# Recognition of Fas associated factor 1 by a helical minibinder

The target is Fas associated factor 1 from a fluke of the Echinostomatoidea, and the sequence used may represent a single domain. Its binding site combines loops bearing aromatic, proline and basic residues with a neighbouring, largely polar strand surface.

Target sequence: MIVGEFSYPRIPPLYGTLKAKEKARAEEEERIERERLARQRDQQQTEAAQRRLAVAASLPREPPAPNTPAAKAFLARPEGAAGITSLRFRLPRNTTVTRPDPNQSTLLRRFAGLDKLQTVLDYAESQGYPVSEYKLLTTFPRRDLTTLDRNSTLADLKLVPQETLTLEQR

Starting binder, 83 residues: SDDEEPSQATLDRGQDLLQASLFRVAAMESQADKIAELRRFLREARRRGHSMRMLREMRNRFDWYLTEAELDAVMAEVEREAA

Computed backbone of the complex, before any changes:
């Protein structure tokens, strides 16, 4: 006669244990979503940085400072036929763009008058201000340059010899 | 009135006058000459019908060449002539 007894593993359910499992599940789902959003954010930042570098590499050389011998030589060449313009970009205060100097309020860059509007928009993107996220506004008359023909020259848009442009987040 | 929206033709004329004046100022070496050119420009723009509000906006384009005090002094002079 085999008098066999099996062990009696009993794990009675407790109502407090069920609530703890529900809480743990909710916390895990929240953690997973947080991690997913963080990865998406990191990927978008990486892609944006790569585009900024590529666009920066395609920019023309900055023309010489005005009223210098180098500027006189530049103006005598065909690419200098429409002059040199100095563009001052007012930076937005509440931006997530990382800058070497976080207190910097403006960027200054020179362009040829024959440069296309696209070149100015590319410069702004190279600095962290793509047209998908920012308007680019003149002072007088007030115009949003991001709505204009990108193949227009800066001289045709009357941005020579200088203009102050405001970067405004969309 | 100063609150009336300017026509596109008025804006285009103002921009043309402004562009020509900015080219002249950019080539000037003397601060006194730059001040005189701003004064001439604002008087001409006013004679052509631009409002005081438009003149103040156009004046701001000269902040590359003139100090705020110089801009204010010329603007105040032109405003007194209109009064």
């Amino acid at each position: 006669m085999i008098v066999g007894e099996f062990s009696y593993p009993r794990i009675p359910p407790l109502y407090g244990t069920l609530k703890a499992k529900e809480k743990a599940r909710a916390e895990e789902e929240e953690r997973i979503e947080r991690e997913r959003l963080a990865r998406q954010r990191d990927q978008q930042q990486t892609e944006a940085a790569q585009r900024r570098l590529a666009v920066a590499a395609s920019l023309p050389r900055e023309p010489p400072a005005p009223n210098t011998p180098a500027a006189k030589a530049f103006l005598a060449r065909p690419e200098g036929a429409a002059g040199i313009t100095s563009l001052r970009f007012r930076l937005p205060r509440n931006t997530t763009v990382t800058r070497p100097d976080p207190n910097q309020s403006t960027l200054l860059r020179r362009f040829a008058g024959l440069d296309k509007l696209q070149t100015v928009l590319d410069y702004a993107e190279s600095q962290g201000y793509p047209v998908s996220e920012y308007k680019l506004l003149t002072t007088f008359p007030r115009r949003d340059l991001t709505t204009l023909d990108r193949n227009s020259t800066l001289a045709d848009l009357k941005l020579v010899p200088q203009e102050t442009l405001t970067l405004e987040q969309r | 009135s100063d609150d009336e929206e300017p026509s596109q033709a008025t804006l285009d004329r103002g921009q043309d006058l402004l562009q020509a004046s900015l080219f002249r100022v950019a080539a000037m070496e003397s601060q006194a000459d730059k001040i005189a050119e701003l004064r001439r420009f604002l008087r001409e723009a006013r004679r052509r019908g631009h409002s005081m509000r438009m003149l103040r906006e156009m004046r701001n384009r000269f902040d590359w060449y003139l100090t705020e005090a110089e801009l204010d002094a010329v603007m105040a002079e032109v405003e007194r002539e209109a009064a």

All structures and outcomes here are computational predictions, and none has been confirmed by experiment.

In the starting model, the binder's first helix runs along the target loops containing Phe140 and Pro141, and Lys158 through Pro161. Its third helix and the following loop reach from target Phe140 to the strands carrying Arg88 and Gln162 through Thr164. Each round makes one or two replacements in the current lead, the best binder so far, and is judged against it.

## 1. Phenylalanine 23 to arginine

With phenylalanine 23 changed to arginine, the predicted association seems to deteriorate. Phe23, in the binder's first helix, rests against target Val160 and Pro161, whereas arginine only grazes Val160. A flexible, charged side chain is probably a poor substitute for a ring on this nonpolar patch. The starting design remains the current lead.

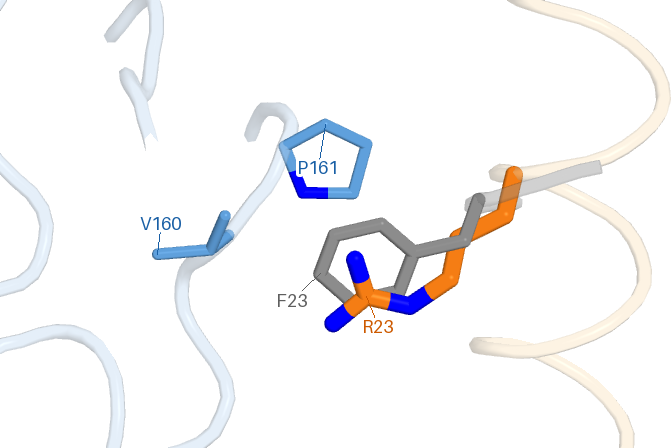
Phenylalanine 23 to arginine, with the old side chain in gray, the new one in orange, and target Val160 and Pro161 in blue. Only one of the repeated predictions is pictured each time, with dashes for its possible hydrogen bonds; the text counts only contacts that most of the models share.

## 2. Glutamine 19 to arginine and aspartate 63 to proline

Following the replacements glutamine 19 to arginine and aspartate 63 to proline, the target is expected to be bound far worse than by the current lead. Binder Gln19 lies against target Lys158 and hydrogen-bonds to the Val160 backbone, while binder Asp63 forms a salt bridge with target Arg88. The variant cannot be placed reliably. Arginine may repel Lys158, and proline removes a charge and may distort the third helix, but their effects cannot be separated. Neither is kept.

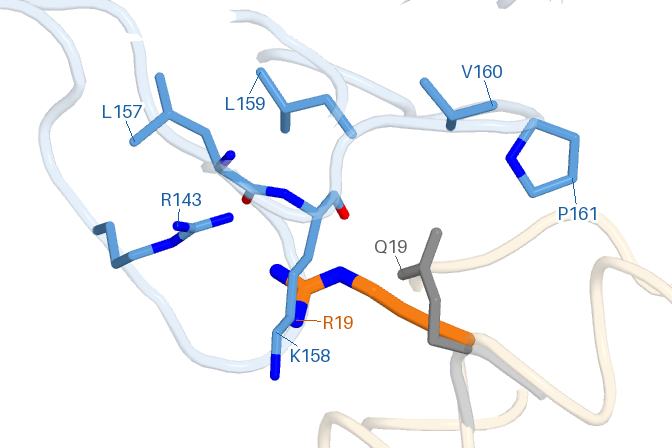
Glutamine 19 to arginine, overlaid on the earlier design's pose near target Arg143 and Leu157 through Pro161.

## 3. Aspartate 63 to tryptophan

The binder carrying aspartate 63 to tryptophan falls far short of the current lead in predicted binding. Tryptophan still touches target Arg88 but cannot pair with its charge. Nearby, binder Trp64 loses contact with target Leu87 and Arg88, and binder Arg61 loses its hydrogen bond to the target's Phe140 backbone. The bulky ring apparently unsettles its neighbours, and aspartate stays.

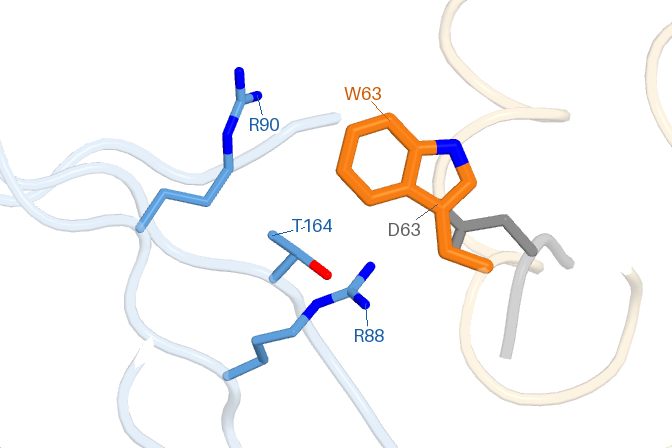
Aspartate 63 to tryptophan beside target Arg88, Arg90 and Thr164.

## 4. Arginine 61 to glutamate

Modelling arginine 61 to glutamate suggests much poorer binding. From the binder's third helix, Arg61 forms a salt bridge with target Glu163 and hydrogen-bonds to the backbone of Phe140 and Gln162. Glutamate finds a hydrogen bond to target Thr139 but brings its negative charge close to Glu163. Repulsion is a plausible cause, and contacts as distant as binder Leu22 with target Pro161 also disappear. The replacement is dropped.

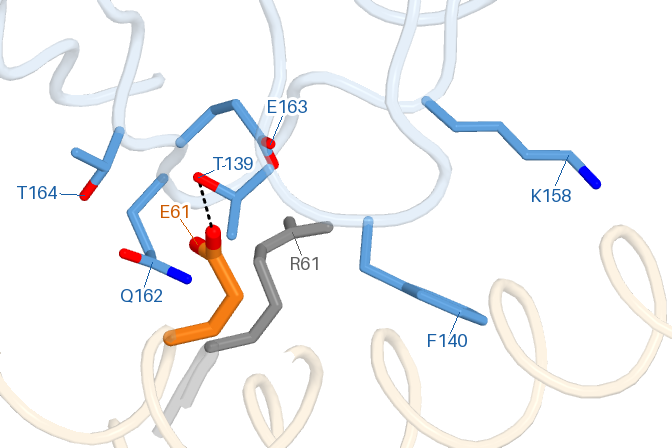
Arginine 61 to glutamate among target Thr139, Phe140, Gln162 and Glu163.

## 5. Arginine 61 to tryptophan

According to the prediction, changing arginine 61 to tryptophan makes the binder far worse at holding the target. No dependable arrangement of the complex emerges, so the new contacts are unknown. A broad, rigid ring may not fit where the flexible arginine lies, between target Phe140, Gln162 and Glu163. The current lead is unchanged.

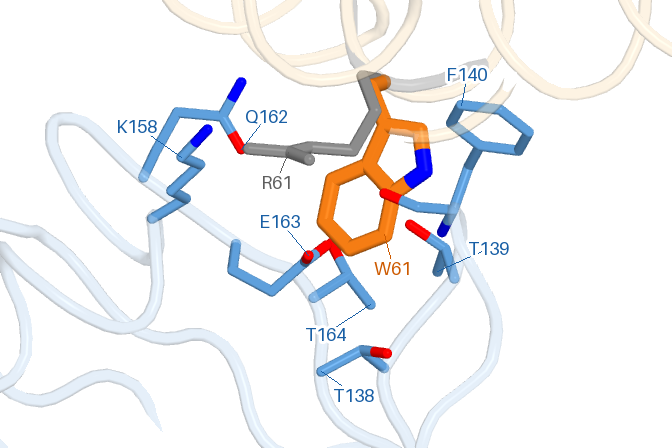
Arginine 61 to tryptophan, overlaid on the earlier design's pose near target Thr139, Phe140, Gln162 and Glu163.

## 6. Glycine 14 to lysine

Changing glycine 14 to lysine is predicted to strongly disfavor complex formation. Gly14, in the binder's first helix, only brushes target Phe140, and the lysine variant has no trustworthy placement on the target. A long, charged side chain may be hard to accommodate here, although no contacts are available to confirm this. Lysine is not retained.

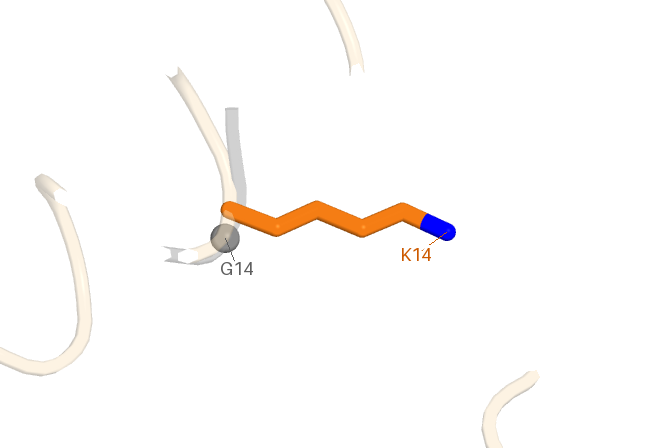
Glycine 14 to lysine, with no target residue near enough to be drawn.

## 7. Alanine 26 to glutamine

With alanine 26 changed to glutamine, the modelled association seems to improve. At this position in the first helix, both residues touch target Pro161 and hydrogen-bond through their backbone to target Asn67. The contacts therefore do not explain the gain. The Gln26 variant becomes the current lead.

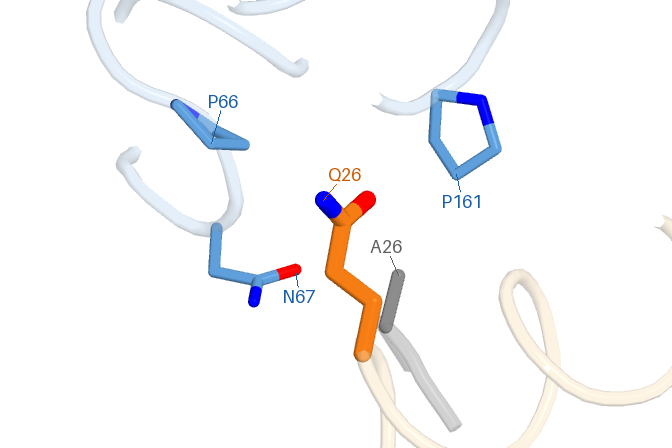
Alanine 26 to glutamine beside target Pro66, Asn67 and Pro161.

## 8. Phenylalanine 23 to glycine

After the replacement phenylalanine 23 to glycine, the target is expected to be bound far less well. Glycine has no side chain to cover target Val160 and Pro161, and binder Gln19 also loses its hydrogen bond to the Val160 backbone. Lost nonpolar contact is the likely cost, perhaps compounded by glycine's tendency to loosen a helix. Phenylalanine stays.

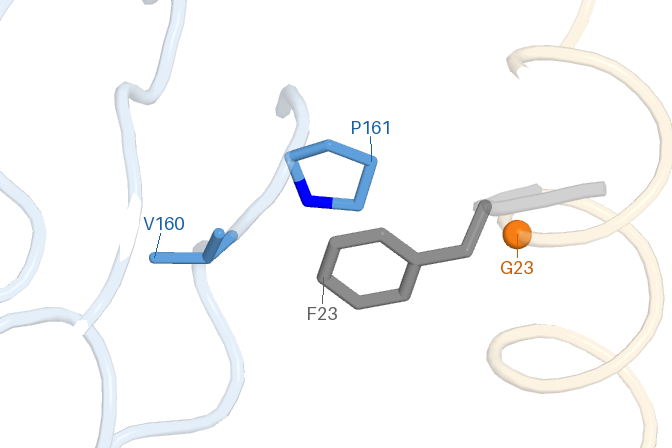
Phenylalanine 23 to glycine opposite target Val160 and Pro161.

## 9. Arginine 61 to serine

The binder carrying arginine 61 to serine outperforms the current lead in predicted binding. Serine keeps the hydrogen bond from its own backbone to target Gln162 but gives up arginine's side-chain bonds, including the salt bridge to Glu163. Binder Leu18 and Leu22 gain contacts with target Phe140 and Gln162 respectively, while binder Glu57 and Tyr65 lose theirs with the same partners.

The salt bridge is evidently dispensable. A small, neutral residue may let the helices settle differently, without glutamate's charge or tryptophan's bulk. Ser61 is carried forward alongside Gln26.

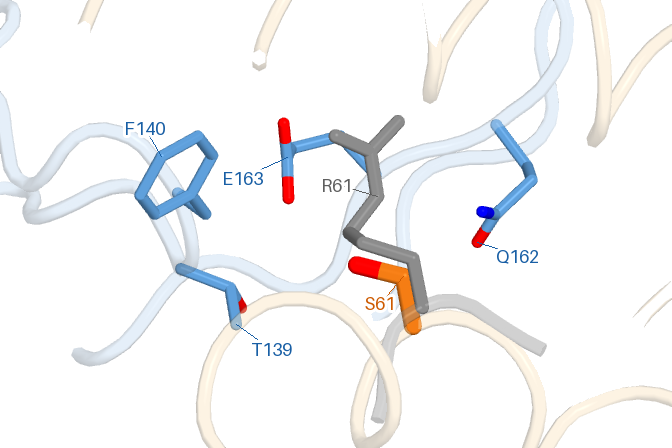
Arginine 61 to serine near target Thr139, Phe140, Gln162 and Glu163.

## 10. Phenylalanine 23 to arginine

Modelling phenylalanine 23 to arginine in the updated lead suggests much poorer binding. Arginine makes no lasting contact in place of the ring's hold on target Val160 and Pro161. Binder Leu22 also parts from target Pro161 and Gln162, and binder Gln26 loses its bond to target Asn67. Phe23 seems to help seat this stretch of helix, and it is retained.

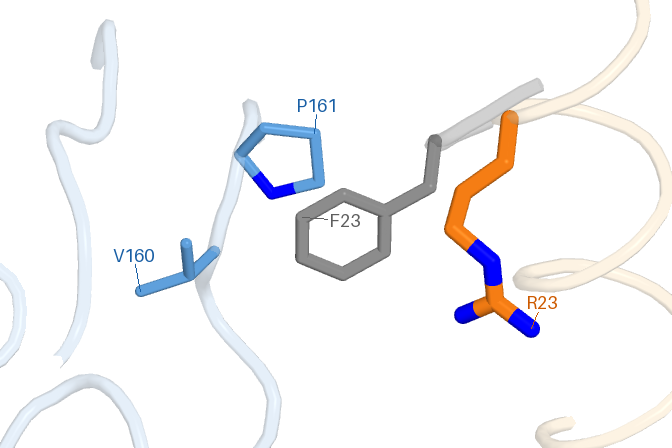
Phenylalanine 23 to arginine next to target Val160 and Pro161.

## 11. Phenylalanine 23 to alanine and glutamine 26 to phenylalanine

According to the prediction, changing phenylalanine 23 to alanine and glutamine 26 to phenylalanine leaves the binder much less able to hold the target. Ala23 has no stable contact with it. Binder Gln26 lies against target Pro66 and Pro161 and bonds to Asn67, whereas Phe26 merely skims Pro66 and Asn67. Despite new hydrogen bonds elsewhere, a ring one turn along the helix does not appear to replace the one removed. Both replacements are discarded.

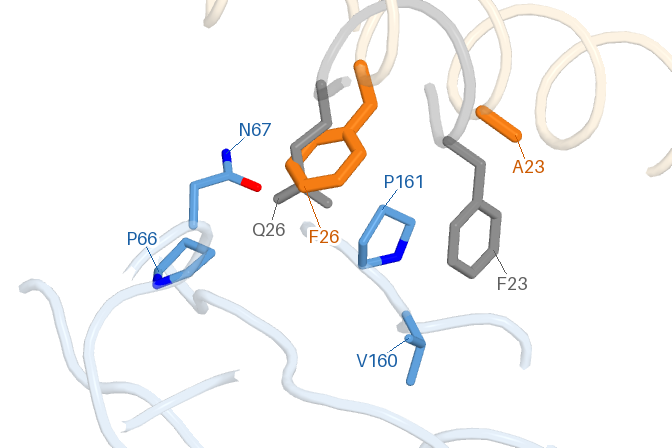
Glutamine 26 to phenylalanine and phenylalanine 23 to alanine, with target Pro66, Asn67, Val160 and Pro161.

## 12. Glutamine 15 to leucine and methionine 54 to tyrosine

Together, glutamine 15 to leucine and methionine 54 to tyrosine likely disfavor complex formation in the model. In the first helix, Leu15 touches target Pro141 and Lys158 as glutamine does. In the third, Tyr54 meets target Phe140 as methionine does. These unchanged partners reveal neither the cause nor which replacement is responsible, and the pair is set aside.

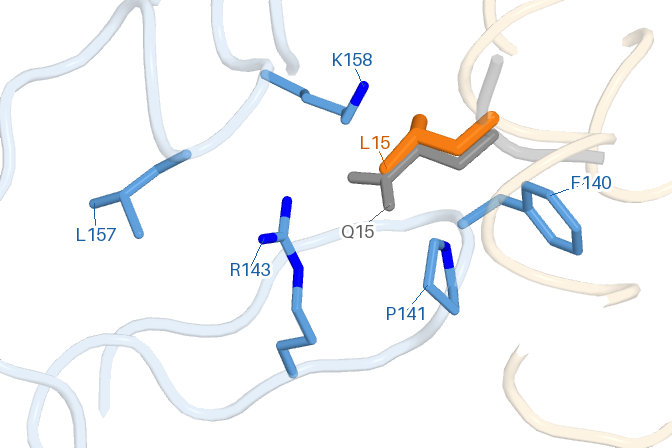
Glutamine 15 to leucine near target Phe140, Pro141, Arg143, Leu157 and Lys158.

## 13. Leucine 18 to phenylalanine and leucine 22 to asparagine

With leucine 18 changed to phenylalanine and leucine 22 to asparagine, the predicted association deteriorates sharply. Binder Leu18 rests on target Phe140, but the larger Phe18 only brushes target Gln162 and Glu163. Binder Asn22 preserves leucine's contacts with target Pro161 and Gln162 and adds a hydrogen bond to the latter. That bond may not repay the lost Phe140 contact or the cost of taking an amide out of water. Both leucines remain.

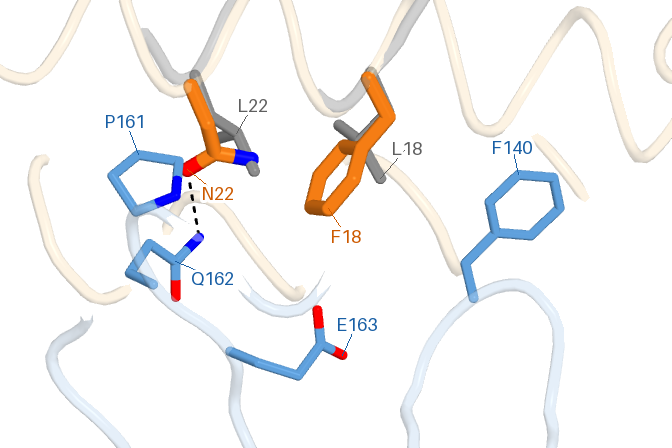
Leucine 22 to asparagine and leucine 18 to phenylalanine, with target Phe140, Pro161, Gln162 and Glu163.

## 14. Glycine 14 to alanine and glutamine 19 to asparagine

Following the replacements glycine 14 to alanine and glutamine 19 to asparagine, the target is expected to be bound better than by the current lead. Alanine's methyl group settles against target Phe140, which glycine scarcely reaches. The shorter Asn19 hydrogen-bonds to the target backbone at Lys158 instead of Val160, and touches Pro161. Binder Asp12 and Gln15 gain interactions with target Lys158, and binder Glu57 returns to Phe140, although Leu18, Phe23 and Trp64 of the binder each lose a contact.

The first helix may now fit the loops more closely, and alanine generally stabilizes helices, but neither replacement can be credited alone. Both enter the current lead.

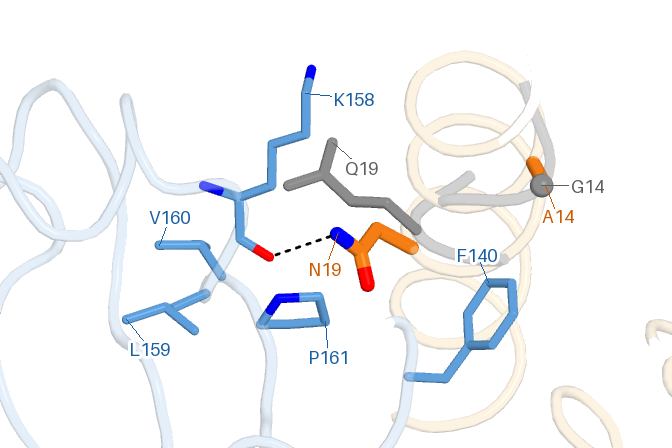
Glutamine 19 to asparagine and glycine 14 to alanine, with target Phe140 and Lys158 through Pro161.

## 15. Alanine 14 to aspartate and serine 61 to asparagine

The binder carrying alanine 14 to aspartate and serine 61 to asparagine greatly underperforms the current lead in predicted binding. Asp14 still touches target Phe140, and Asn61 keeps the backbone bond to target Gln162. However, binder Glu57 leaves Phe140, and binder Asp63 loses a salt bridge to target Arg90. A carboxylate against an aromatic ring may be costly, as may extra bulk at position 61. Neither replacement is adopted.

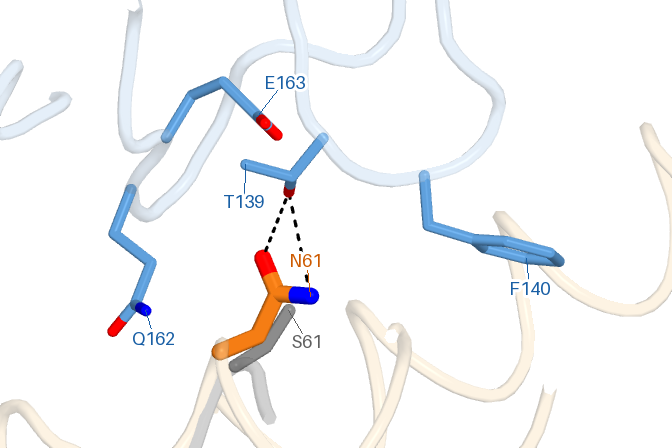
Serine 61 to asparagine beside target Thr139, Phe140, Gln162 and Glu163.

## 16. Tryptophan 64 to asparagine

Modelling tryptophan 64 to asparagine suggests far weaker binding. From the loop after the binder's third helix, Trp64 spreads across target Ser86, Arg88, Leu108 and Gln162 and hydrogen-bonds to Thr164. Asparagine bonds to Arg88, Gln162 and Thr164 but leaves Ser86 and Leu108 uncovered. Extra hydrogen bonds, which compete with water, apparently cannot replace the surface buried by the indole ring. Tryptophan stays.

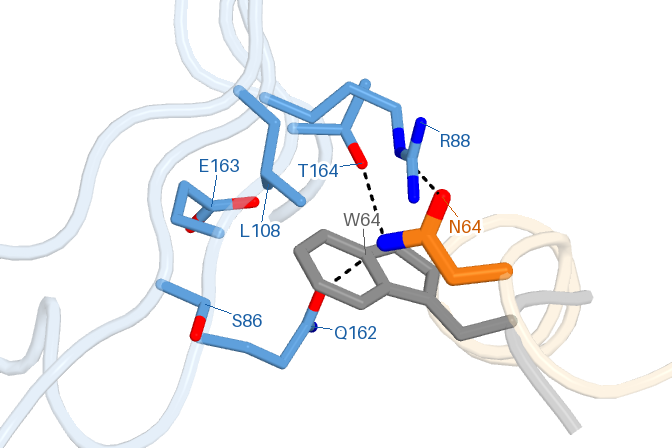
Tryptophan 64 to asparagine among target Ser86, Arg88, Leu108, Gln162 and Thr164.

## 17. Glutamate 57 to aspartate

According to the prediction, changing glutamate 57 to aspartate makes the binder about as good at holding the target as before. Both acids touch target Phe140 from the third helix, so this contact seems to tolerate a shorter side chain. With no clear gain, the current lead keeps Glu57.

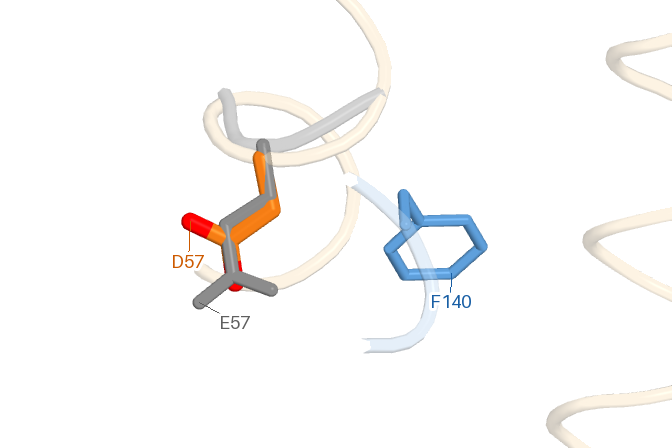
Glutamate 57 to aspartate beside target Phe140.

## 18. Leucine 11 to asparagine and glutamine 15 to aspartate

Changing leucine 11 to asparagine and glutamine 15 to aspartate is predicted to weigh heavily against complex formation. Binder Leu11 covers target Phe140 and Pro141, while binder Gln15 touches Pro141 and Lys158 and bonds to the lysine's backbone. Each new residue retains only Pro141, and the added acid forms no salt bridge with Lys158. Lost nonpolar surface and shorter reach may both contribute. Neither replacement is kept.

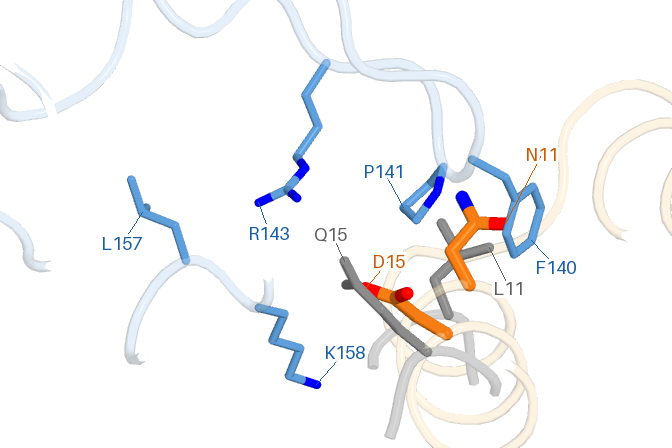
Glutamine 15 to aspartate and leucine 11 to asparagine, with target Phe140, Pro141, Arg143, Leu157 and Lys158.

## The final design and what the target favors

The best design comes from round 14 and carries glycine 14 to alanine, glutamine 19 to asparagine, alanine 26 to glutamine and arginine 61 to serine. Its predicted binding is far better than that of the starting design, and its interface is modelled with confidence.

Final binder: SDDEEPSQATLDRAQDLLNASLFRVQAMESQADKIAELRRFLREARRRGHSMRMLREMRNSFDWYLTEAELDAVMAEVEREAA

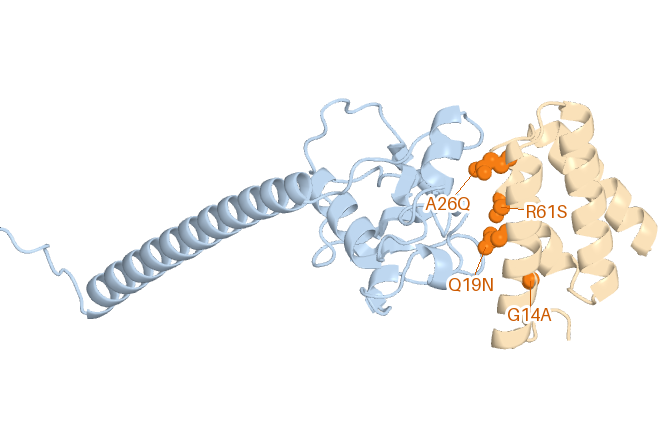
The whole final complex, with the target in pale blue, the binder in pale orange and the side chains that differ from the start as orange spheres.

The predictions favor two aromatic anchors on the binder: Phe23 against target Pro161, and Trp64 across the strand surface around target Arg88 and Leu108. They also favor mostly nonpolar surroundings for target Phe140, supplied by binder Leu11, Ala14, Met54 and Met58, with either acid tolerated at position 57. Binder Leu22 adds cover over target Pro161 and Gln162.

Among the binder's polar positions, the favored pattern has amides at 15 and 19 bonding to the target's Lys158 backbone, glutamine at 26 beside target Pro66 and Asn67, and a small, neutral serine at 61. Binder Asp63 pairs with target Arg88 and Arg90, while binder Asp16, which is never varied, pairs with Lys158. The preferences for Ala14 and Asn19 rest on a joint change.

The predictions argue against trading either anchor for a small or polar residue, placing glutamate or a bulky ring at 61, and removing the acid at 63. Less directly, they discourage charge at 14. An added hydrogen bond is a poor bargain on this surface when nonpolar contact is given up with it.